The target is an MmcQ-like protein from bacteria.

Target sequence: MSKFKIYKKICLMLPESEETYPFGPENCVIKVNDKMFAILDEIEISLKCNPDLALDYREMYEGVKPGYHLNKKHWNTVVLESDVKRKAIVEMIIHSYKCVVGKMPKATREMLLTKLEDQMEFLK

Starting minibinder sequence: EDEFDRFFEFLEEVADALLESGALTPEIREALKAEAFAKADSEGQYDLIEDYFEGLEEDFEAQQ

In silico complex, binder last:
């Protein structure tokens, strides 16, 4: 299974995540409650990130760059075949999801974060 | 699509400069957002605009 398919599957495991193709079939955009949190193809995954942490990741990893065609303060683009290991990419995916959900109205935010926590406990 | 990308990059540069100088008012921000929407013609472009201006608003609030 390609890295693209692995990370797409991981994104889609997150509560109420939905795959969409607003730019055409070559770019998969994963949304939660109609908000983008991951944009991926066979080469790269772009993920939302706390701005300070985003800068830290860019310094730590050769494979982390400012978000391509995105708000560069709030998004990183991660090269899938790079020095960024799977565990780190998965952590970045979960972080992106939390960033996006964290901006939602209280009722929606609490419901989604509870589902995420339950899911994470189940996987332990 | 290429025309939107170049326009939006220019708009981002303008918005970022206004934010940095303290000249980005809510009225100007909404006017820039409206200009971007007027140029957009796809779901993806609308998504990009919404995301960018959400981040811009967060950055403005962080300066207060």
């Amino acid at each position: 299974m390609s890295k693209f398919k692995i990370y797409k599957k991981i994104c889609l495991m997150l509560p109420e995540s939905e795959e969409t193709y607003p730019f055409g079939p070559e770019n998969c955009v994963i949304k939660v409650n109609d908000k983008m949190f991951a944009i991926l193809d066979e080469i790269e995954i772009s993920l939302k990130c706390n701005p300070d942490l985003a800068l830290d990741y860019r310094e730590m990893y050769e494979g982390v760059k400012p978000g391509y065609h995105l708000n560069k303060k709030h998004w990183n683009t991660v090269v899938l075949e790079s020095d960024v290991k799977r565990k780190a990419i998965v952590e970045m995916i979960i972080h992106s999801y939390k960033c996006v959900v964290g901006k939602m109205p209280k009722a929606t935010r609490e419901m989604l974060l509870t589902k995420l926590e339950d899911q994470m406990e189940f996987l332990k | 699509e290429d025309e939107f990308d170049r326009f939006f990059e220019f708009l981002e540069e303008v918005a970022d400069a206004l934010l940095e100088s303290g000249a980005l008012t809510p009225e100007i921000r909404e006017a820039l957002k409206a200009e971007a929407f007027a140029k957009a013609d796809s779901e993806g472009q609308y998504d990009l605009i919404e995301d960018y201006f959400e981040g811009l608003e967060e950055d403005f609030e962080a300066q207060q």

All structures and binding outcomes here are computational predictions, not experimental measurements.

Problem: Binder Tyr52, on helix 3, rests against target Asn71 and forms a backbone hydrogen bond with it, while binder Glu54 makes salt bridges with target Lys35 and Lys48. How does Tyr52Trp/Glu54Tyr fare?

Solution: The variant ranks far worse than the starting design, which remains the parent sequence, the best so far and the basis for the next variant. No reliable bound arrangement emerges. Lost charge pairing or added bulk could be responsible.

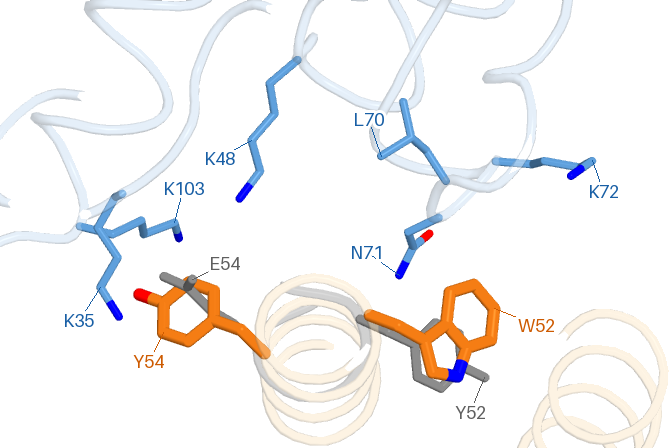
Tyr52Trp/Glu54Tyr is shown with old side chains in gray, new ones in orange, and target residues, including Lys35, Lys48 and Asn71, in blue. In every panel, a dashed line is a polar contact in that particular model; the description keeps to bonds found in a majority of the models.

Problem: Binder Gly44, on helix 3, only grazes target Pro22 and Phe23. What does Gly44Thr do?

Solution: It is predicted to bind worse and is dropped. Thr44 meets target Phe23, but binder Leu48 moves from that ring to target Leu70, and binder Glu43 loses target Pro22. Although helix 1 gains contacts, the branched side chain probably disturbs the seating of helix 3.

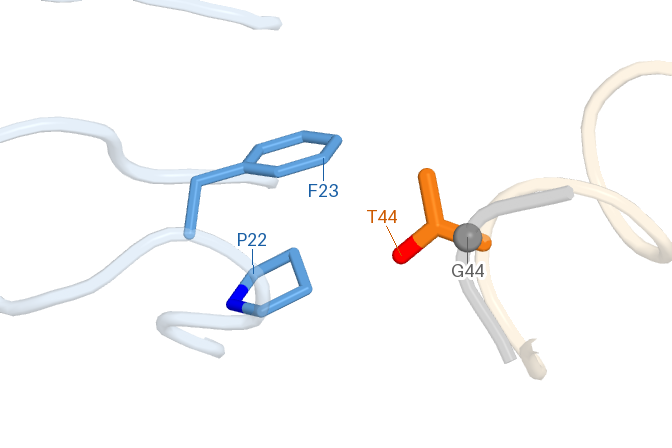
Gly44Thr appears beside target Pro22 and Phe23.

Problem: Binder Asp59, late in helix 3, lies against target Lys73, pairs with its charge and hydrogen-bonds to target His74. What follows from Asp59Tyr?

Solution: The ranking is far worse, so the parent sequence stays. The binder cannot be placed with confidence, which suggests that a large neutral ring is a poor substitute for a short acid at this basic loop.

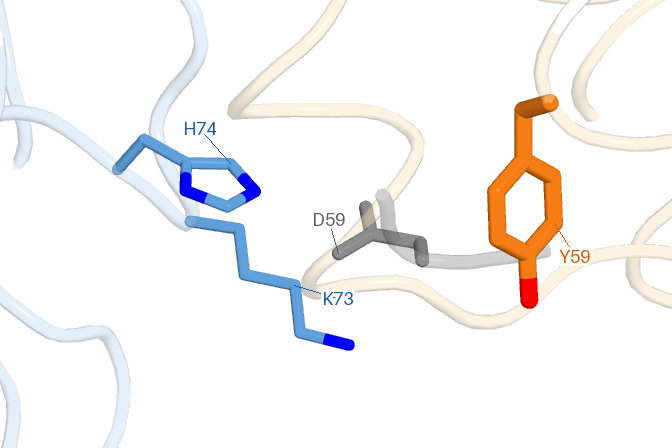
Asp59Tyr is overlaid on the parent's pose near target Lys73 and His74.

Problem: In helix 3, binder Leu48 contacts target Phe23. Binder Asp51 sits against target Met36 and Trp75, hydrogen-bonds to that tryptophan and forms a salt bridge with target Lys48. How does Leu48Lys/Asp51Phe compare?

Solution: This variant ranks far worse and is discarded. Its docking is uncertain. Either a charge at a hydrophobic contact or a ring in place of the acid could explain the result.

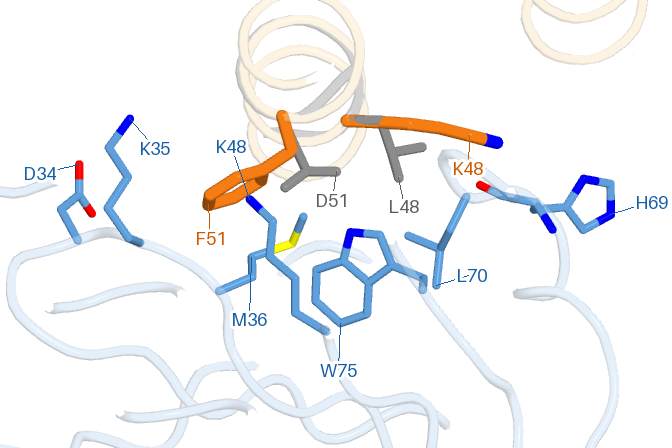
Leu48Lys/Asp51Phe is superimposed on the parent's pose, with target residues including Met36, Lys48, Leu70 and Trp75.

Problem: What if only binder Asp51, the partner of target Met36, Lys48 and Trp75, changes, through Asp51Met?

Solution: Predicted binding is again far worse, and the parent sequence is kept. No dependable complex is found. Methionine could pack against nonpolar neighbors, but it cannot reproduce the carboxylate's salt bridge and hydrogen bond, so those probably matter most here.

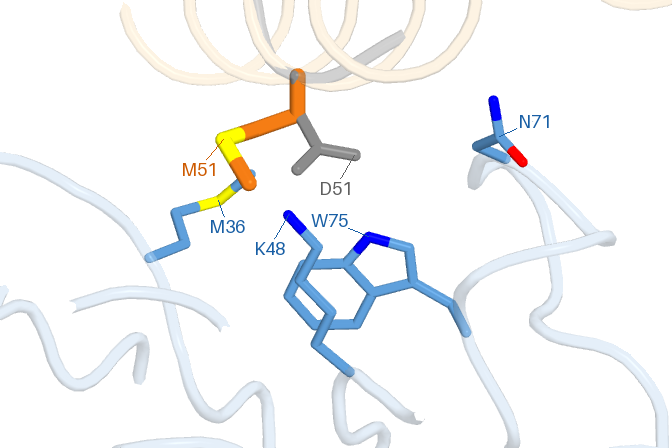
Asp51Met is drawn among target Met36, Lys48, Asn71 and Trp75.

Problem: Binder Glu12, on helix 1, has no persistent contact with the target. Does Glu12Gln matter?

Solution: The variant ranks better and becomes the parent sequence. Gln12 only brushes the target loop from His69 to Lys72, but binder Asp5 now meets target His69, and binder Glu9 hydrogen-bonds to that histidine's side chain and backbone. Helix 3 gives up the Glu54 salt bridge to target Lys48 and the contacts of Gly55 and Glu58 with target His74. Removing a charge from the acidic helix 1 may help it settle against the loop.

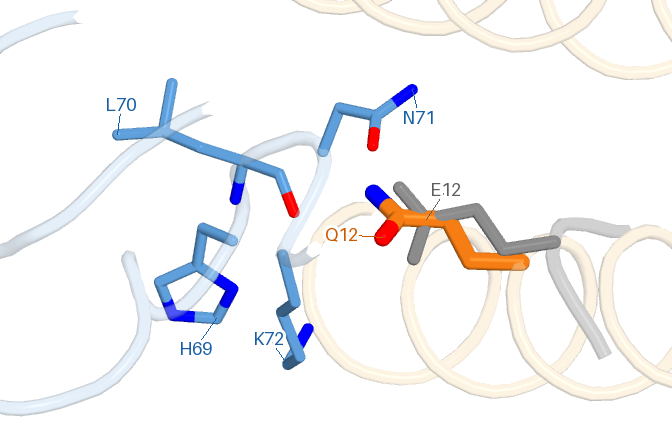
Glu12Gln is shown by target His69, Leu70, Asn71 and Lys72.

Problem: Binder Glu57, on helix 3, also lacks a regular target partner. What comes of Glu57Gln?

Solution: The ranking is about the same, and the substitution is not adopted. Gln57 finds no partner either, and binder Glu43 loses touch with target Pro22 at no evident cost.

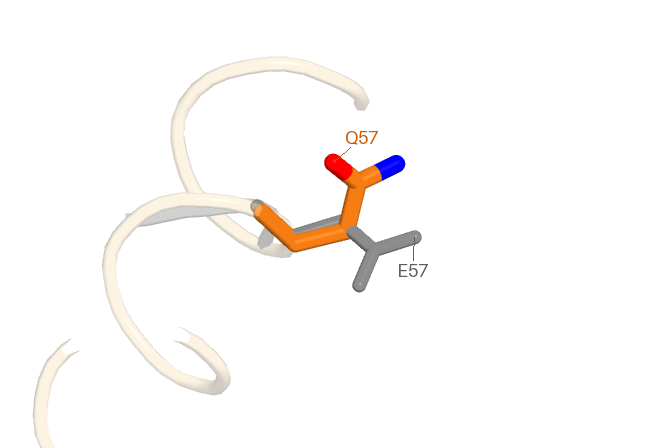
Glu57Gln is shown with no target residue close enough to draw.

Problem: Binder Glu9 contacts target Tyr68, hydrogen-bonds to target His69 and pairs with target Lys72. Binder Asp59 touches target Lys73 and hydrogen-bonds to target His74. How does Glu9His/Asp59Gln rank?

Solution: It ranks far worse, leaving the parent sequence in place. His9 retains only target Tyr68. Gln59 still touches target Lys73 and His74, but its hydrogen bond moves to target Asn71. Losing acids beside a lysine-bearing loop is a plausible cause, though neither substitution is tested alone.

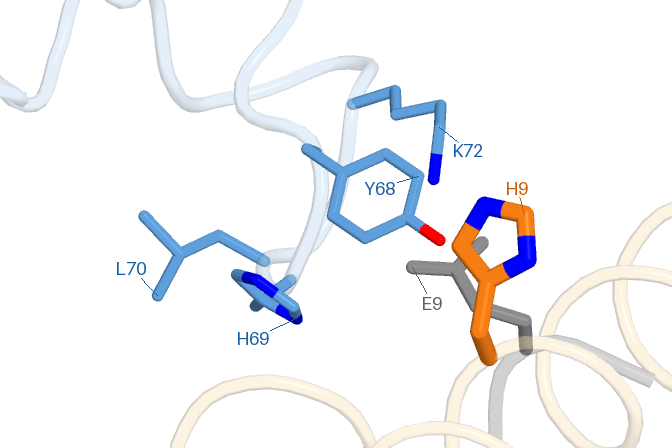
Glu9His appears with target Tyr68, His69, Leu70 and Lys72.

Problem: Binder Asp5, on helix 1, touches target His69. Binder Asp47, on helix 3, pairs with target Lys31 and contacts target Met36. What is the effect of Asp5Tyr/Asp47Leu?

Solution: The variant is predicted to bind better, and both substitutions join Gln12 in the parent sequence. Tyr5 lies against target His69, Leu47 against target Pro22 and Lys31, and binder Gln12 gains a hydrogen bond to target Lys72. A ring may cover the histidine better, and leucine may suit the proline and the lysine's hydrocarbon stem, but the credit belongs to the pair.

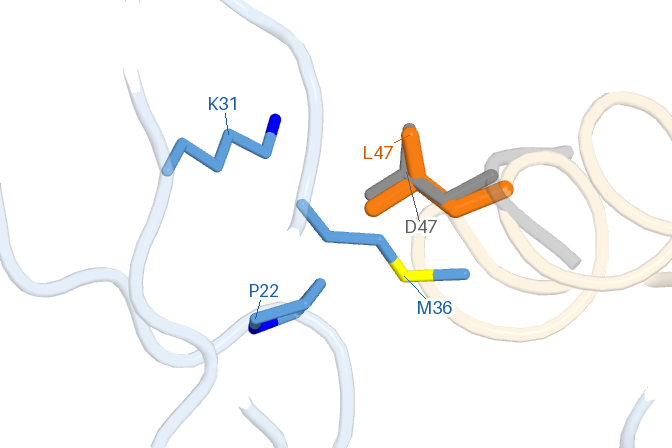
Asp47Leu is drawn beside target Pro22, Lys31 and Met36.

Problem: Binder Tyr52 has its packing and backbone hydrogen bond with target Asn71, which binder Leu56, a turn further along, just reaches. What happens with Tyr52His/Leu56His?

Solution: A far worse ranking rules it out. The binder has no well-defined placement. Both variants that replace Tyr52 fare badly, hinting that tyrosine matters, but each carries a second substitution.

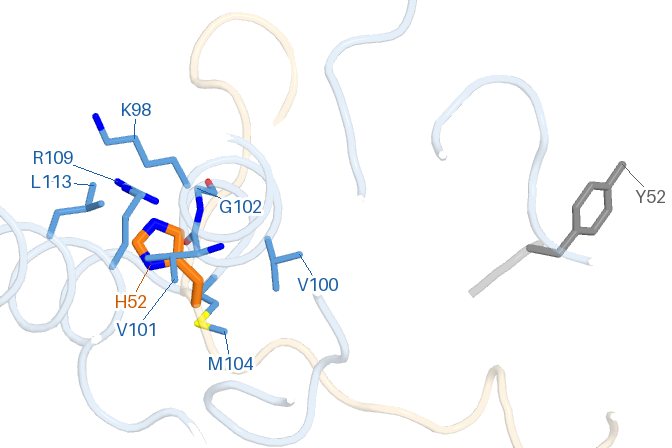
Tyr52His is overlaid on the parent's pose, with target residues including Lys98, Val101, Met104 and Arg109.

Problem: Binder Gly55, on helix 3, makes only glancing contact with target Asn71 and His74. How does Gly55Asp fare?

Solution: It ranks worse and is not kept. Asp55 forms salt bridges with target Lys48 and Lys103 and touches target His74, yet the hydrogen bonds from binder Gln12 to target Lys72 and from binder Tyr52 to target Asn71 disappear. Making room for a side chain may shift the binder away from this loop.

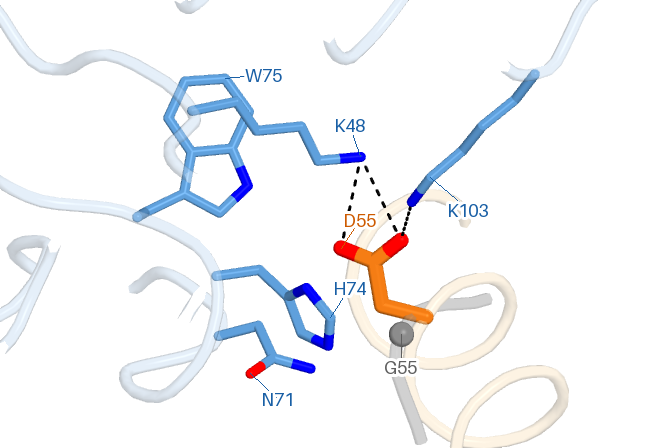
Gly55Asp is shown among target Lys48, Asn71, His74, Trp75 and Lys103.

Problem: Binder Gln12 hydrogen-bonds to target Lys72, and binder Gly55 skims target Asn71 and His74. What about Gln12Arg/Gly55Asp?

Solution: This too is predicted to bind worse than the parent sequence, which stands. Asp55 makes the same salt bridges, and Arg12 leans on target His69 while binder Glu9 loses its hold there. Arginine may displace a useful partner, although Gly55Asp is already unfavorable alone.

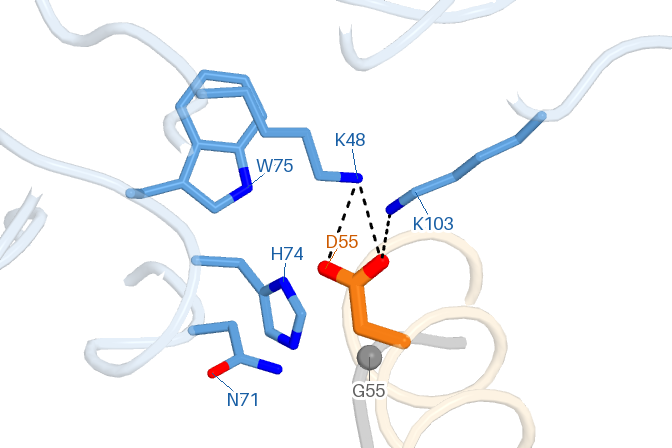
The Gly55Asp part of this variant appears with target Lys48, Asn71, His74, Trp75 and Lys103.

Problem: Binder Leu56 has only a light contact with target Asn71. What does Leu56Val change?

Solution: Predicted binding is essentially unchanged, and leucine stays. Val56 touches the same residue just as lightly, suggesting that the extra length of leucine contributes little.

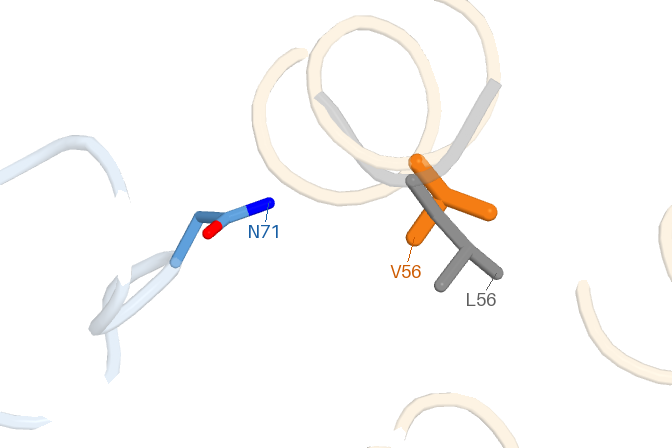
Leu56Val is drawn next to target Asn71.

Problem: Binder Leu48 rests on target Phe23 and Leu70, while binder Asp51 engages target Met36, Lys48 and Trp75. How does Leu48Arg/Asp51Gly compare?

Solution: It ranks far worse and is set aside. Arg48 contacts target Phe23 and His69 and hydrogen-bonds to the backbone of target Tyr68, but Gly51 hardly reaches the target. Losing the acid's polar bonds is a likely cause, consistent with Asp51Met, and arginine may add to the cost.

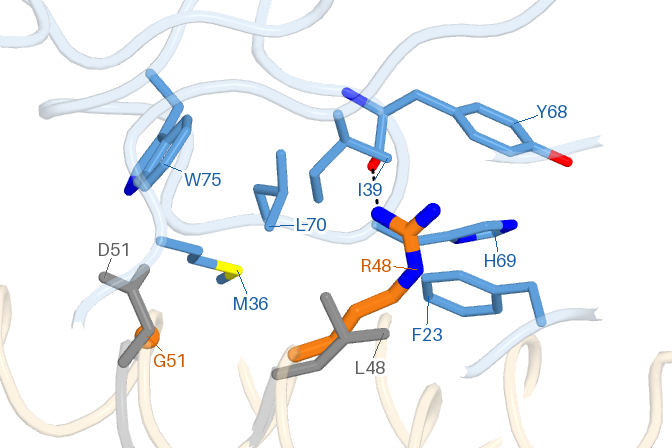
Leu48Arg/Asp51Gly is shown with target residues including Phe23, Met36, Tyr68, His69 and Trp75.

Problem: Binder Tyr5 lies against target His69, and binder Glu43, early in helix 3, against target Pro22. What results from Tyr5Gln/Glu43Trp?

Solution: The prediction is for far worse binding, so neither is retained. Both new residues keep those partners, and Gln5 adds a hydrogen bond to the histidine. However, binder Gly44 loses a backbone-to-backbone hydrogen bond with target Pro22, and binder Leu48 loses target Leu70. The bulky tryptophan may unseat this end of the helix.

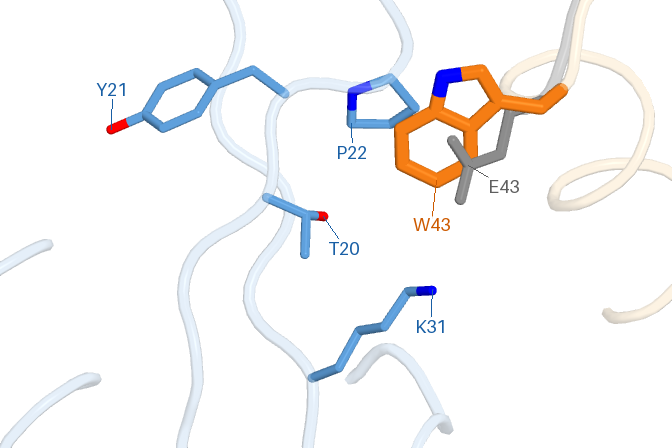
Glu43Trp appears beside target Thr20, Tyr21, Pro22 and Lys31.

Problem: Binder Glu57 still has no lasting target contact. Does Glu57Gln behave differently now that Tyr5 and Leu47 are present?

Solution: Again it ranks about level with the parent sequence, which is kept. Gln57 makes no stable contact, so this charge seems unimportant to the interface.

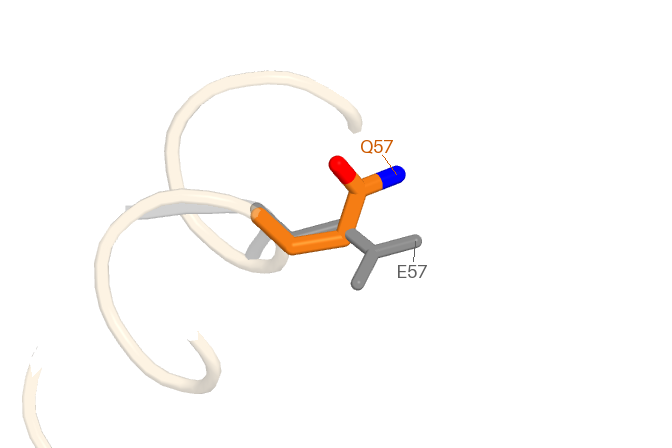
Glu57Gln is drawn without target residues, as none lies close enough.

Problem: Binder Asp41 sits in a loop without a consistent target partner. What does Asp41Glu do?

Solution: It makes no appreciable difference to the ranking and is not carried forward. The longer acid also finds no partner, which probably explains why.

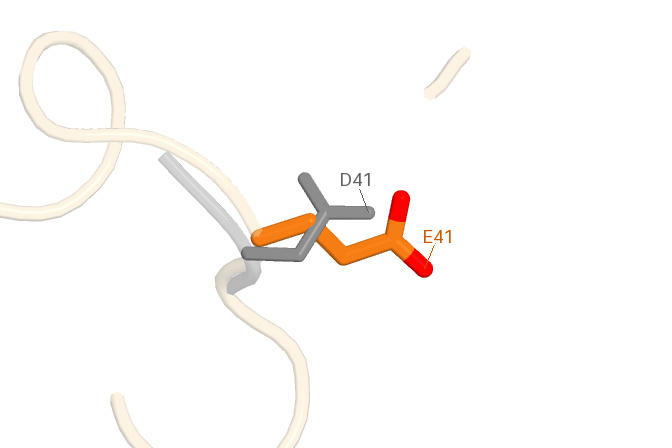
Asp41Glu is shown with no target residue within drawing range.

Problem: Binder Tyr5 contacts target His69, whereas binder Leu11, also on helix 1, has no sustained target contact. How does Tyr5Asp/Leu11Ile rank?

Solution: The variant ranks worse, and the parent sequence holds. Asp5 still touches the histidine, and Ile11 gains no partner. Loss of the ring's broad surface is a reasonable explanation, though isoleucine could affect the helix itself.

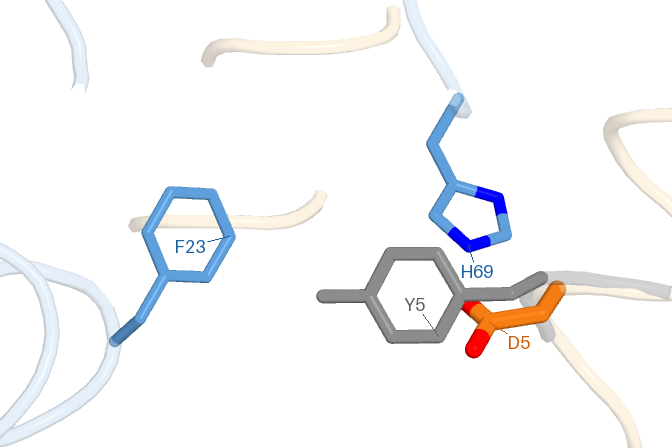
Tyr5Asp is drawn near target Phe23 and His69.

Problem: What if binder Tyr5, against target His69, is replaced on its own, through Tyr5Gln?

Solution: Predicted binding is worse, so tyrosine stays. Gln5 touches and hydrogen-bonds to target His69, but binder Gln12 loses its bond to target Lys72, and binder Leu48 loses target Leu70. This isolates an advantage of tyrosine over glutamine, probably from aromatic packing. It also suggests that Trp43 contributes to the larger drop with Tyr5Gln/Glu43Trp.

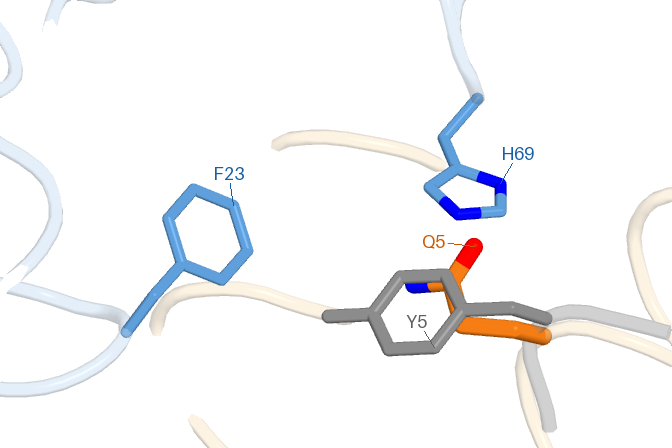
Tyr5Gln appears with target Phe23 and His69.

The best design overall carries Asp5Tyr/Glu12Gln/Asp47Leu. It ranks far better than the starting design, and its interface is predicted with confidence.

Final sequence: EDEFYRFFEFLQEVADALLESGALTPEIREALKAEAFAKADSEGQYLLIEDYFEGLEEDFEAQQ

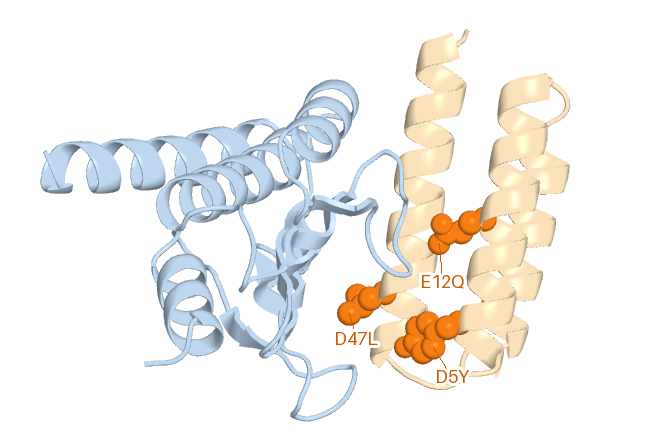
The whole final complex shows the target in pale blue and the binder in pale orange, with side chains that differ from the start as orange spheres.

The predictions favor a binder that meets this target with two helices. On helix 1, they favor aromatic Tyr5 against target His69, acidic Glu9 linking target His69 and Lys72, and neutral, polar Gln12 beside that lysine. Early in helix 3, they favor nonpolar packing, with Leu48 on target Phe23 and Leu70 and Leu47 on target Pro22 and Lys31, although neither leucine's contribution is isolated.

Further along helix 3, the predictions favor acids facing lysines. The clearest cases are binder Asp51 at target Lys48 and Trp75, and binder Asp59 at target Lys73 and His74. Binder Glu54 and Glu58 pair with target Lys35 and Lys103 respectively, while binder Tyr52 holds target Asn71.

The predictions argue against removing the binder's acids at 51 and 59 and, less directly, against replacing Glu9 or Tyr52 or putting tryptophan at 43. They also prefer glycine to threonine at 44 and to aspartate at 55, where new contacts come at the expense of existing ones.